The target is a DUF4440 domain-containing protein from Bacteroidota. The binding site is mostly loops, including a proline-rich stretch and an acidic one, with contributions from helices and strands. The binder is a 65-residue minibinder with a helix and three strands. All structures here are modelled, and every verdict on binding is a prediction from the modelled interface, not a measurement.

Target sequence: MRTALPLLALVLLFACQQKQPASTVASSFNLDSVKAHIVKMNQSYSQRFLTNDSMFYVERYCTDAEVLAPNAPAIKGRDSIRKYFYGDGNNTDATIELPTGNIYGSENLVVEEGNYNFPDGKGGSIDRGKFIALWKNEGGKWKLYREIWNTDIAVPVK

Starting binder: MKESEVKEFVFAILKADSREEAERKIEEYKERLEKRHGKDAEIRIYVRLSEVEGKVYAEVNFIVI

Folding the sequences together gives this model.
């Protein structure tokens, strides 16, 4: 007659199989994957960012995101950021160009350095400049955390 | 130094056929913001104008305090 001791040993082996080697997942950061994600987000950015698309802003921006526009305090939160760029519908026929920039960092923070252009449709620019964006992993998705920019074009007073 | 409570930020690209029309569009938008936030609101306006082939583009930041 077989003893319960071999069955208990099998149960202990199953109990020792932890489903969560959580440290292994945390060590699997891949910058090239994050770069590809940012590039893809920037492609959709030119199509969606000047619209009133609340889902786009959930997909792109961290819950506590802030954008640091010129001449203003920080714009905080997805809804305020969306409304800022939507401009009550005045911006829907504008386009933005975001050529692939310099992207670097680690699992805790990724930095994007780039240039932006609002083309005038005639070979010039309504505006153009440079930006730095900070990206963080929020809930397994890389989202924009902070963004600061300024124009390359001098503005006369008055 | 005053303490600012920002009530709204708006970025707008306004297209016009003249500088005068662009300025009129900016004033109309300011009036809508005043209606939305009340007559005591301070509205700061920062404008970049560009002119190309008889079109005027006003890149405008409105900051309501």
């Amino acid at each position: 007659m077989r003893t319960a001791l071999p069955l208990l040993a099998l149960v202990l082996l199953f109990a020792c199989q932890q489903k969560q080697p959580a440290s292994t997942v945390a060590s699997s950061f891949n910058l090239d994957s994050v770069k590809a994600h940012i590039v893809k987000m920037n492609q959709s950015y030119s199509q969606r960012f000047l619209t009133n698309d609340s889902m786009f802003y959930v997909e792109r921006y961290c819950t506590d995101a802030e954008v640091l526009a010129p001449n203003a305090p920080a714009i905080k939160g997805r809804d305020s950021i969306r409304k800022y760029f939507y401009g009550d519908g005045n911006n829907t026929d504008a386009t933005i160009e975001l050529p692939t920039g310099n992207i670097y960092g680690s699992e805790n923070l990724v930095v994007e350095e780039g240039n932006y252009n609002f083309p005038d449709g005639k070979g010039g620019s309504i505006d153009r400049g440079k930006f730095i964006a900070l990206w963080k992993n929020e809930g397994g998705k890389w989202k924009l955390y902070r963004e600061i920019w300024n124009t390359d074009i001098a503005v006369p007073v008055k | 130094m005053k303490e600012s409570e920002v009530k709204e930020f708006v970025f707008a690209i306004l297209k016009a056929d003249s500088r005068e029309e662009a300025e009129r569009k900016i004033e109309e938008y300011k009036e809508r913001l005043e209606k939305r936030h009340g007559k005591d609101a301070e509205i700061r306006i920062y404008v970049r104008l560009s002119e190309v082939e008889g079109k005027v583009y006003a890149e405008v930041n409105f900051i309501v305090i």

Each design adds substitutions to the incumbent, the best binder so far, and is compared with it. The starting binder is the first incumbent.

## Design 1

Scoring of p.Glu53Gln against the target places its predicted binding about level with the incumbent's. Glu53, in a binder loop, forms a salt bridge with target Lys122. Glutamine gives up the charge but still rests against the lysine, so the bridge appears dispensable. The incumbent stays.

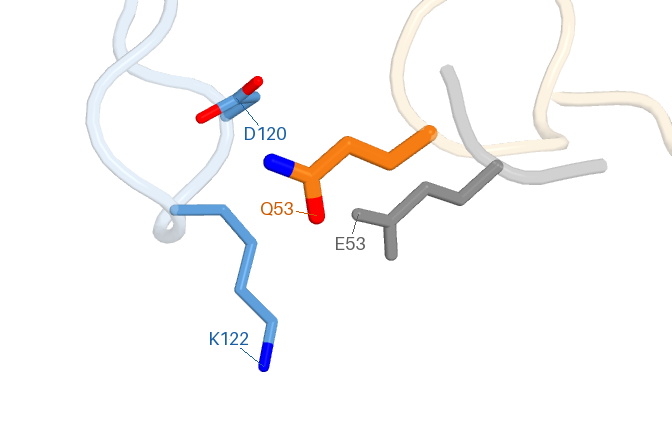
p.Glu53Gln beside target Asp120 and Lys122, with the old side chain gray, the new one orange and target residues blue. Throughout, dashed lines are the polar contacts of just the one model drawn; the text counts only contacts that most of the models share.

## Design 2

Where p.Phe11Lys/p.Val52Asp is made, predicted affinity falls sharply. In the binder's first strand, Phe11 lies against target Tyr84, Asn91 and Phe118; in the second, Val52 touches target Lys122. With both charged, the model finds no reliable placement for the binder. Putting lysine among aromatic rings is a plausible cause, though the aspartate may contribute. Neither is kept.

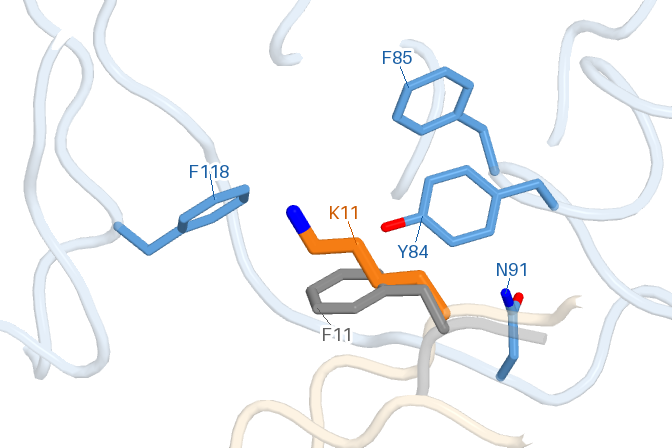
p.Phe11Lys with target Tyr84, Phe85, Asn91 and Phe118.

## Design 3

p.Asn61His is expected to leave binding roughly as is. Asn61, on the binder's third strand, hydrogen-bonds to target Tyr84. Histidine keeps that bond and adds one to the backbone of target Pro70, while binder Arg32 gains a salt bridge with target Asp88. The extra contacts bring no clear benefit, and asparagine stays.

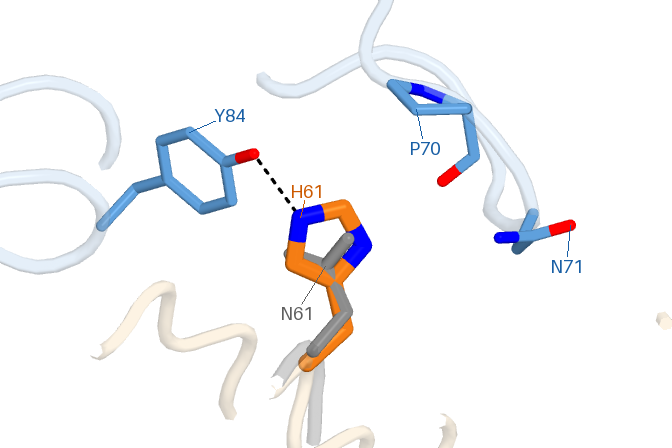
p.Asn61His with target Pro70, Asn71 and Tyr84.

## Design 4

Introducing p.Phe11Val lowers the binder's predicted affinity. Valine preserves the backbone hydrogen bond with target Tyr84 but loses the ring's packing against Tyr84, Asn91 and Phe118. The binder shifts, and its Asn61 no longer bonds to Tyr84. Hydrophobicity alone seems insufficient here without phenylalanine's size and flat face, so Phe11 is retained.

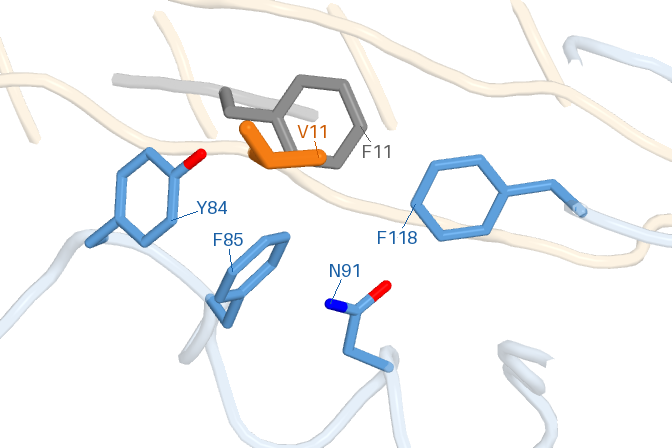
p.Phe11Val with target Tyr84, Phe85, Asn91 and Phe118.

## Design 5

For binding to the target, p.Ile65Arg is predicted to be beneficial. Isoleucine, at the end of the binder's third strand, has no lasting target contact, and arginine only grazes target Pro73. The contacts do not explain the gain. This design becomes the incumbent.

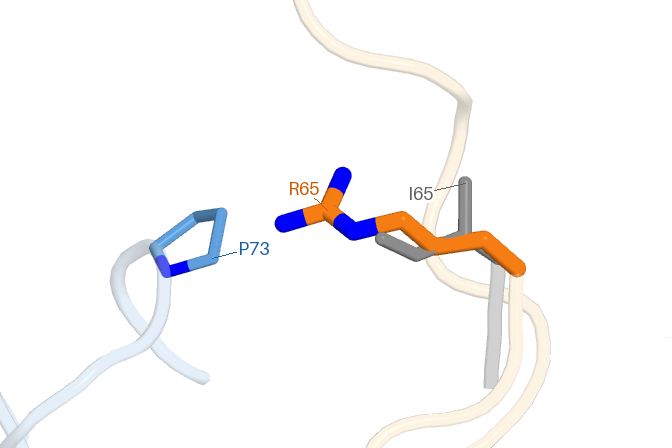
p.Ile65Arg near target Pro73.

## Design 6

Scoring of p.Val10Ala puts its predicted binding below the incumbent's. Val10, in the binder's first strand, sits against target Gly87, whereas alanine merely brushes target Tyr84. Binder Tyr29 also loses a hydrogen bond to target Asp88. Glycine has no side chain to fill the gap, so valine's bulk probably helps the surfaces meet. Valine stays.

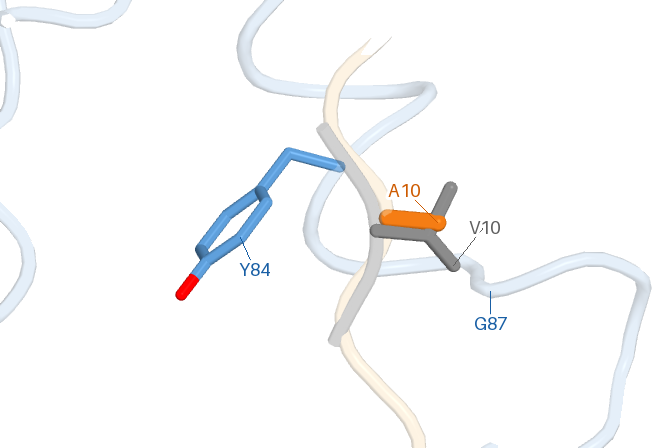
p.Val10Ala with target Tyr84 and Gly87.

## Design 7

Where p.Ile13His/p.Arg48Trp is made, modelled affinity drops steeply. Ile13, on the binder's first strand, nestles against target Asn91, Phe118 and Ile126, and Arg48, on the second, forms a salt bridge with target Asp127. The variant has no dependable bound position. A polar ring on a hydrophobic patch or a bulky one replacing a charge partner could each be responsible. Both are discarded.

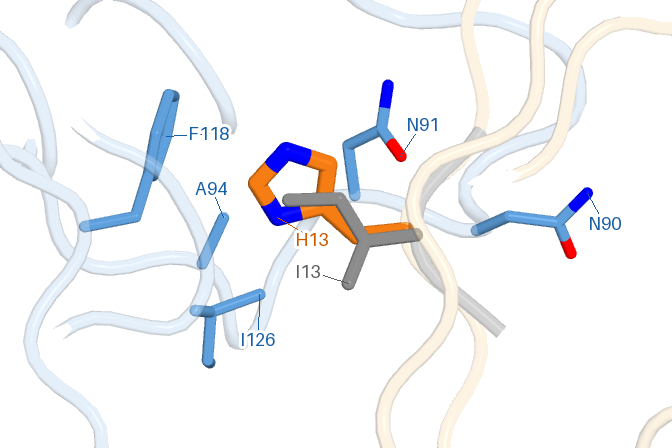
p.Ile13His with target Asn91, Ala94, Phe118 and Ile126.

## Design 8

p.Ile13Gln/p.Tyr29Gln is expected to weaken binding greatly. Binder Ile13 again turns polar, and the helix loses Tyr29, which hydrogen-bonds to target Asp88 and the backbone of Gly87. No convincing complex emerges. Together with design 7, this suggests that position 13 needs a hydrophobic side chain, although neither design tests it alone. The incumbent stands.

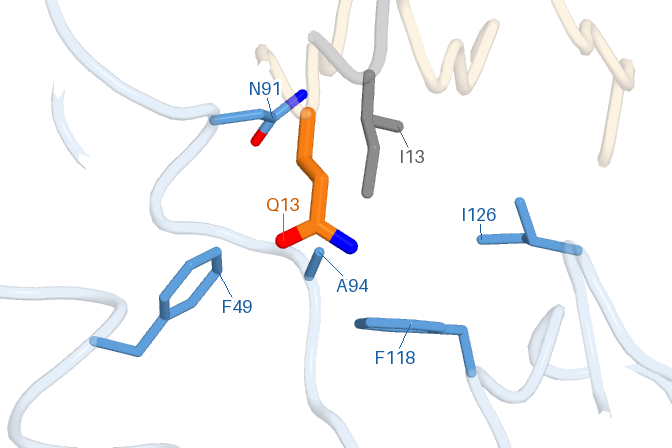
p.Ile13Gln with target Phe49, Asn91, Phe118 and Ile126.

## Design 9

Introducing p.Glu3Gly/p.Asn61Gln raises predicted affinity. Binder loop position 3 makes no steady target contact before or after. Gln61, longer than asparagine, keeps the bond to target Tyr84 and adds bonds to Asn71 and the Pro70 backbone. Binder Arg32 pairs with target Asp88, while Tyr29 loses its bond to that residue.

Histidine also reached Pro70 and brought the Arg32 bridge, without a gain. Glutamine's flexibility and its bond to Asn71 may make the difference, but so may the glycine. Both substitutions enter the incumbent.

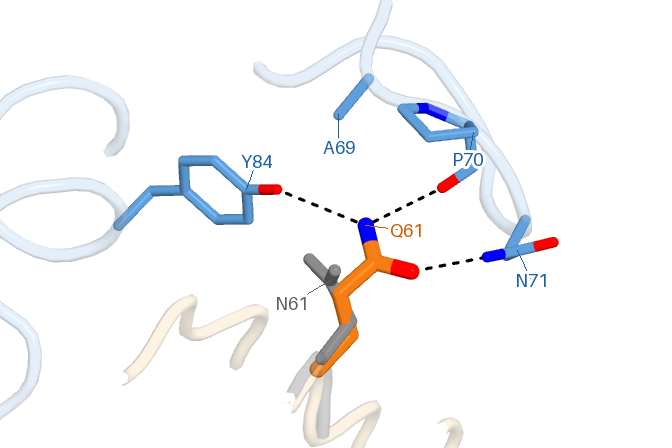
p.Asn61Gln with target Pro70, Asn71 and Tyr84.

## Design 10

For binding, p.Arg36Asn/p.Glu53Arg is predicted to be strongly detrimental. On the binder's helix, Arg36 forms a salt bridge with target Asp88, while the shorter, neutral asparagine has no stable contact. Arg53 still touches target Lys122 but replaces attraction with like charge. Since removing the charge at 53 was tolerated in design 1, the likelier causes are the lost Asp88 bridge, the new repulsion, or both. Neither substitution is kept.

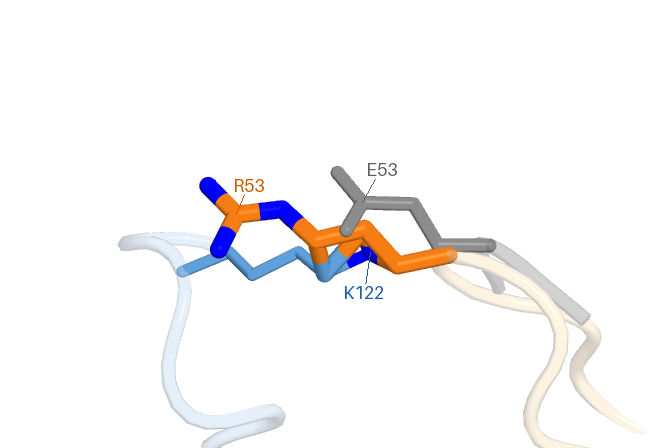
p.Glu53Arg beside target Lys122.

## Design 11

Scoring of p.Phe9Met/p.Tyr46Gln places its predicted binding above the incumbent's. On the binder's first strand, methionine keeps phenylalanine's contacts with target Ala72, Ile75 and Tyr84, and trades Ala69 for Pro73. On the second, Gln46 hydrogen-bonds to the backbone of target Asn71, where tyrosine only packed. Gln61 loses its own bond to Asn71.

Further along, binder Ile13 now pairs backbone to backbone with target Asn91 and Asp93, and Ala12 touches Asn91. Flexible methionine may let the strand settle better, but its effect cannot be separated from glutamine's. The pair is carried forward.

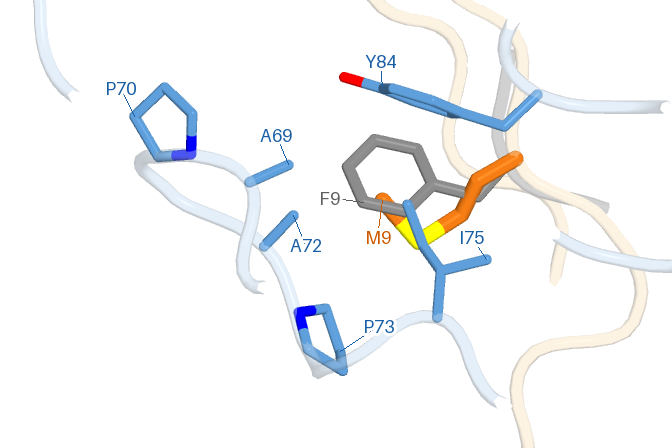
p.Phe9Met with target Ala69, Ala72, Pro73, Ile75 and Tyr84.

## Design 12

Where p.Ala12Arg/p.Glu59Tyr is made, predicted affinity slips. In the binder's first strand, Arg12 hydrogen-bonds to target Asn91, which alanine simply touched. In the third, Tyr59 removes a like-charge approach to target Asp127 and also contacts Ile126. Both look favorable locally, yet binder Ile13 loses its backbone pairing with Asn91 and Asp93. Added bulk at either position may unseat the strand, and the incumbent stays.

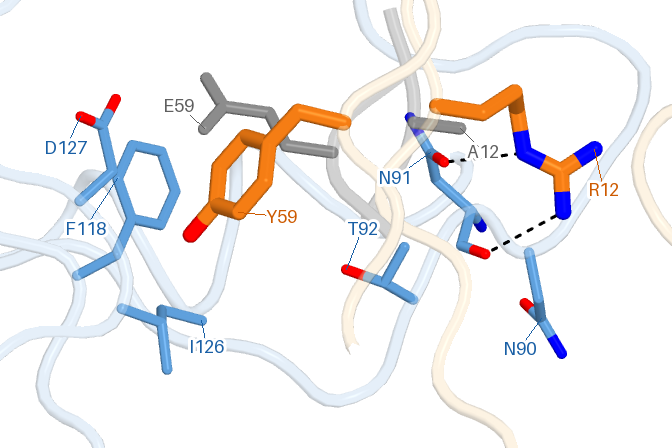
p.Ala12Arg/p.Glu59Tyr with target Asn91, Phe118, Ile126 and Asp127.

## Design 13

p.Glu31Arg is expected to leave binding essentially unchanged. Neither side chain at this position on the binder's helix contacts the target consistently, which probably explains why reversing the charge matters little. Glu31 remains.

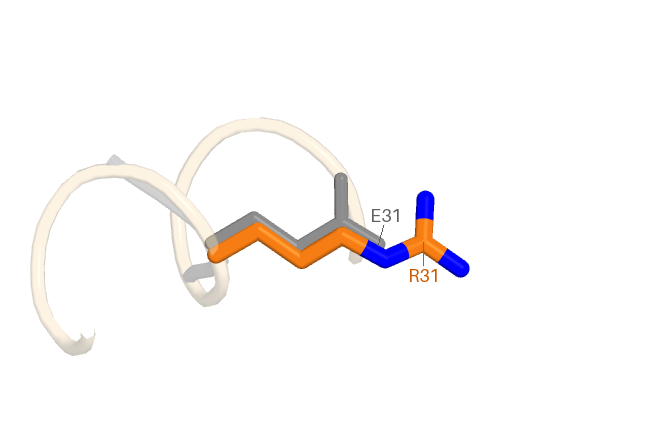
p.Glu31Arg, with no target residue close enough to be drawn.

## Design 14

Introducing p.Ala12Leu/p.Tyr57His lowers predicted affinity by a wide margin. Binder Leu12 still touches target Asn91, and His57, on the third strand, still touches target Ile126. The losses lie elsewhere: binder Met9 parts from target Ala72, Phe11 from Phe118, and Tyr29 from Asn91. A larger residue at 12 may again disturb the first strand, though the more polar histidine could also suit Ile126 poorly. Both are dropped.

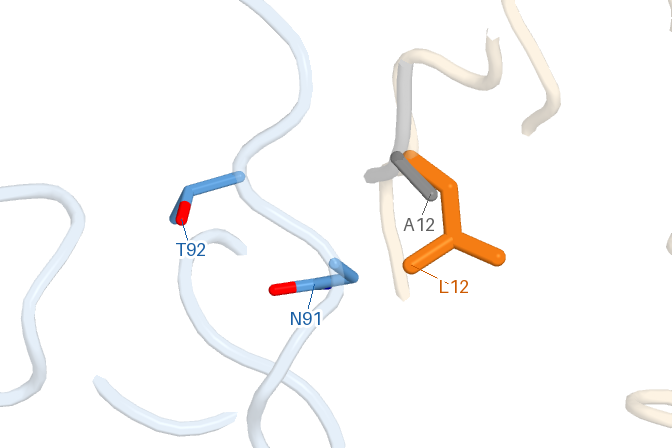
p.Ala12Leu with target Asn91 and Thr92.

## Design 15

For binding, p.Arg44Asp/p.Glu59Gln is predicted to be about neutral. Position 44, on the binder's second strand, has no regular target contact either way. Gln59 turns the like-charge approach to target Asp127 into a hydrogen bond. The repulsion may cost little because binder Arg48 already pairs with that aspartate, or Asp44 may mask a gain. The incumbent is unchanged.

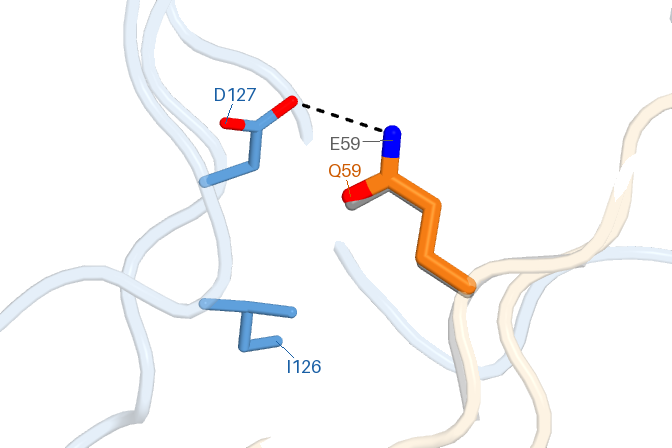
p.Glu59Gln with target Ile126 and Asp127.

## Design 16

Scoring of p.Tyr57Phe leaves predicted binding about level with the incumbent's. Either ring at this binder position lies against target Ile126, so the tyrosine hydroxyl appears unnecessary. Tyr57 is retained.

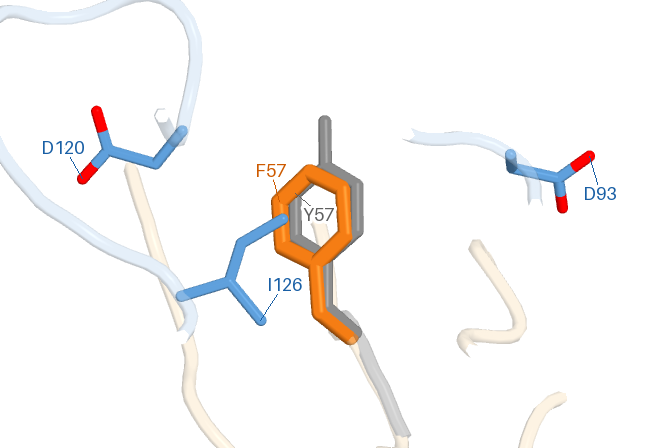
p.Tyr57Phe with target Asp93, Asp120 and Ile126.

## What the target wants

The best binder overall is design 11, carrying p.Glu3Gly/p.Phe9Met/p.Tyr46Gln/p.Asn61Gln/p.Ile65Arg. Its predicted binding is far better than the starting binder's, and its interface is modelled with confidence.

Final binder: MKGSEVKEMVFAILKADSREEAERKIEEYKERLEKRHGKDAEIRIQVRLSEVEGKVYAEVQFIVR

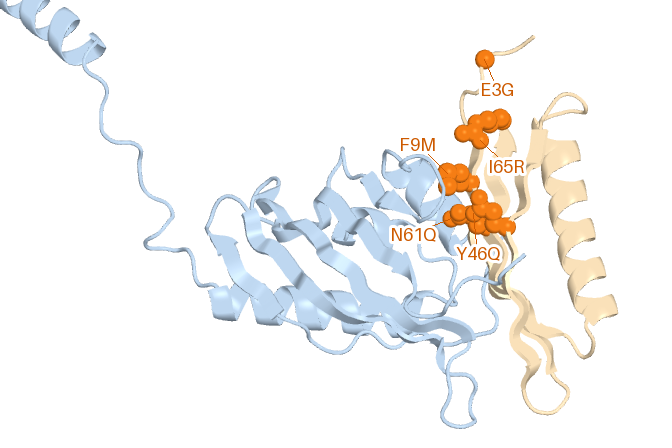
The final complex, with the target pale blue, the binder pale orange and side chains that differ from the start as orange spheres.

The predictions favor a first binder strand that hydrogen-bonds through its backbone to target Tyr84, Asn91 and Asp93 while its side chains pack closely. The clearest preferences, from single substitutions, are valine over alanine at 10 and phenylalanine over valine at 11, where the ring meets target Tyr84 and Phe118. Paired substitutions suggest a small residue at 12 and a hydrophobic one at 13, against target Phe118 and Ile126. Methionine at 9 suits the patch around target Pro73 and Ile75.

Around this strand, the favored binder offers Arg32 and Arg36 to target Asp88, Arg48 to Asp127, and Tyr29 to Asp88 and Asn91. Glutamines at 46 and 61 bond to the backbone at target Asn71 and Pro70, and either tyrosine or phenylalanine at 57 covers Ile126. Arginine at 65 is favored for reasons the contacts leave open. Binder positions 31, 44, 53 and 59 tolerate some changes of charge.

The predictions argue against shrinking binder positions 10 and 11 and, less directly, against polar or charged side chains at 11 and 13, bulk at 12, loss of Arg36 or Arg48, and a positive charge facing target Lys122. An added hydrogen bond is not enough on its own, especially if the first strand loses its fit.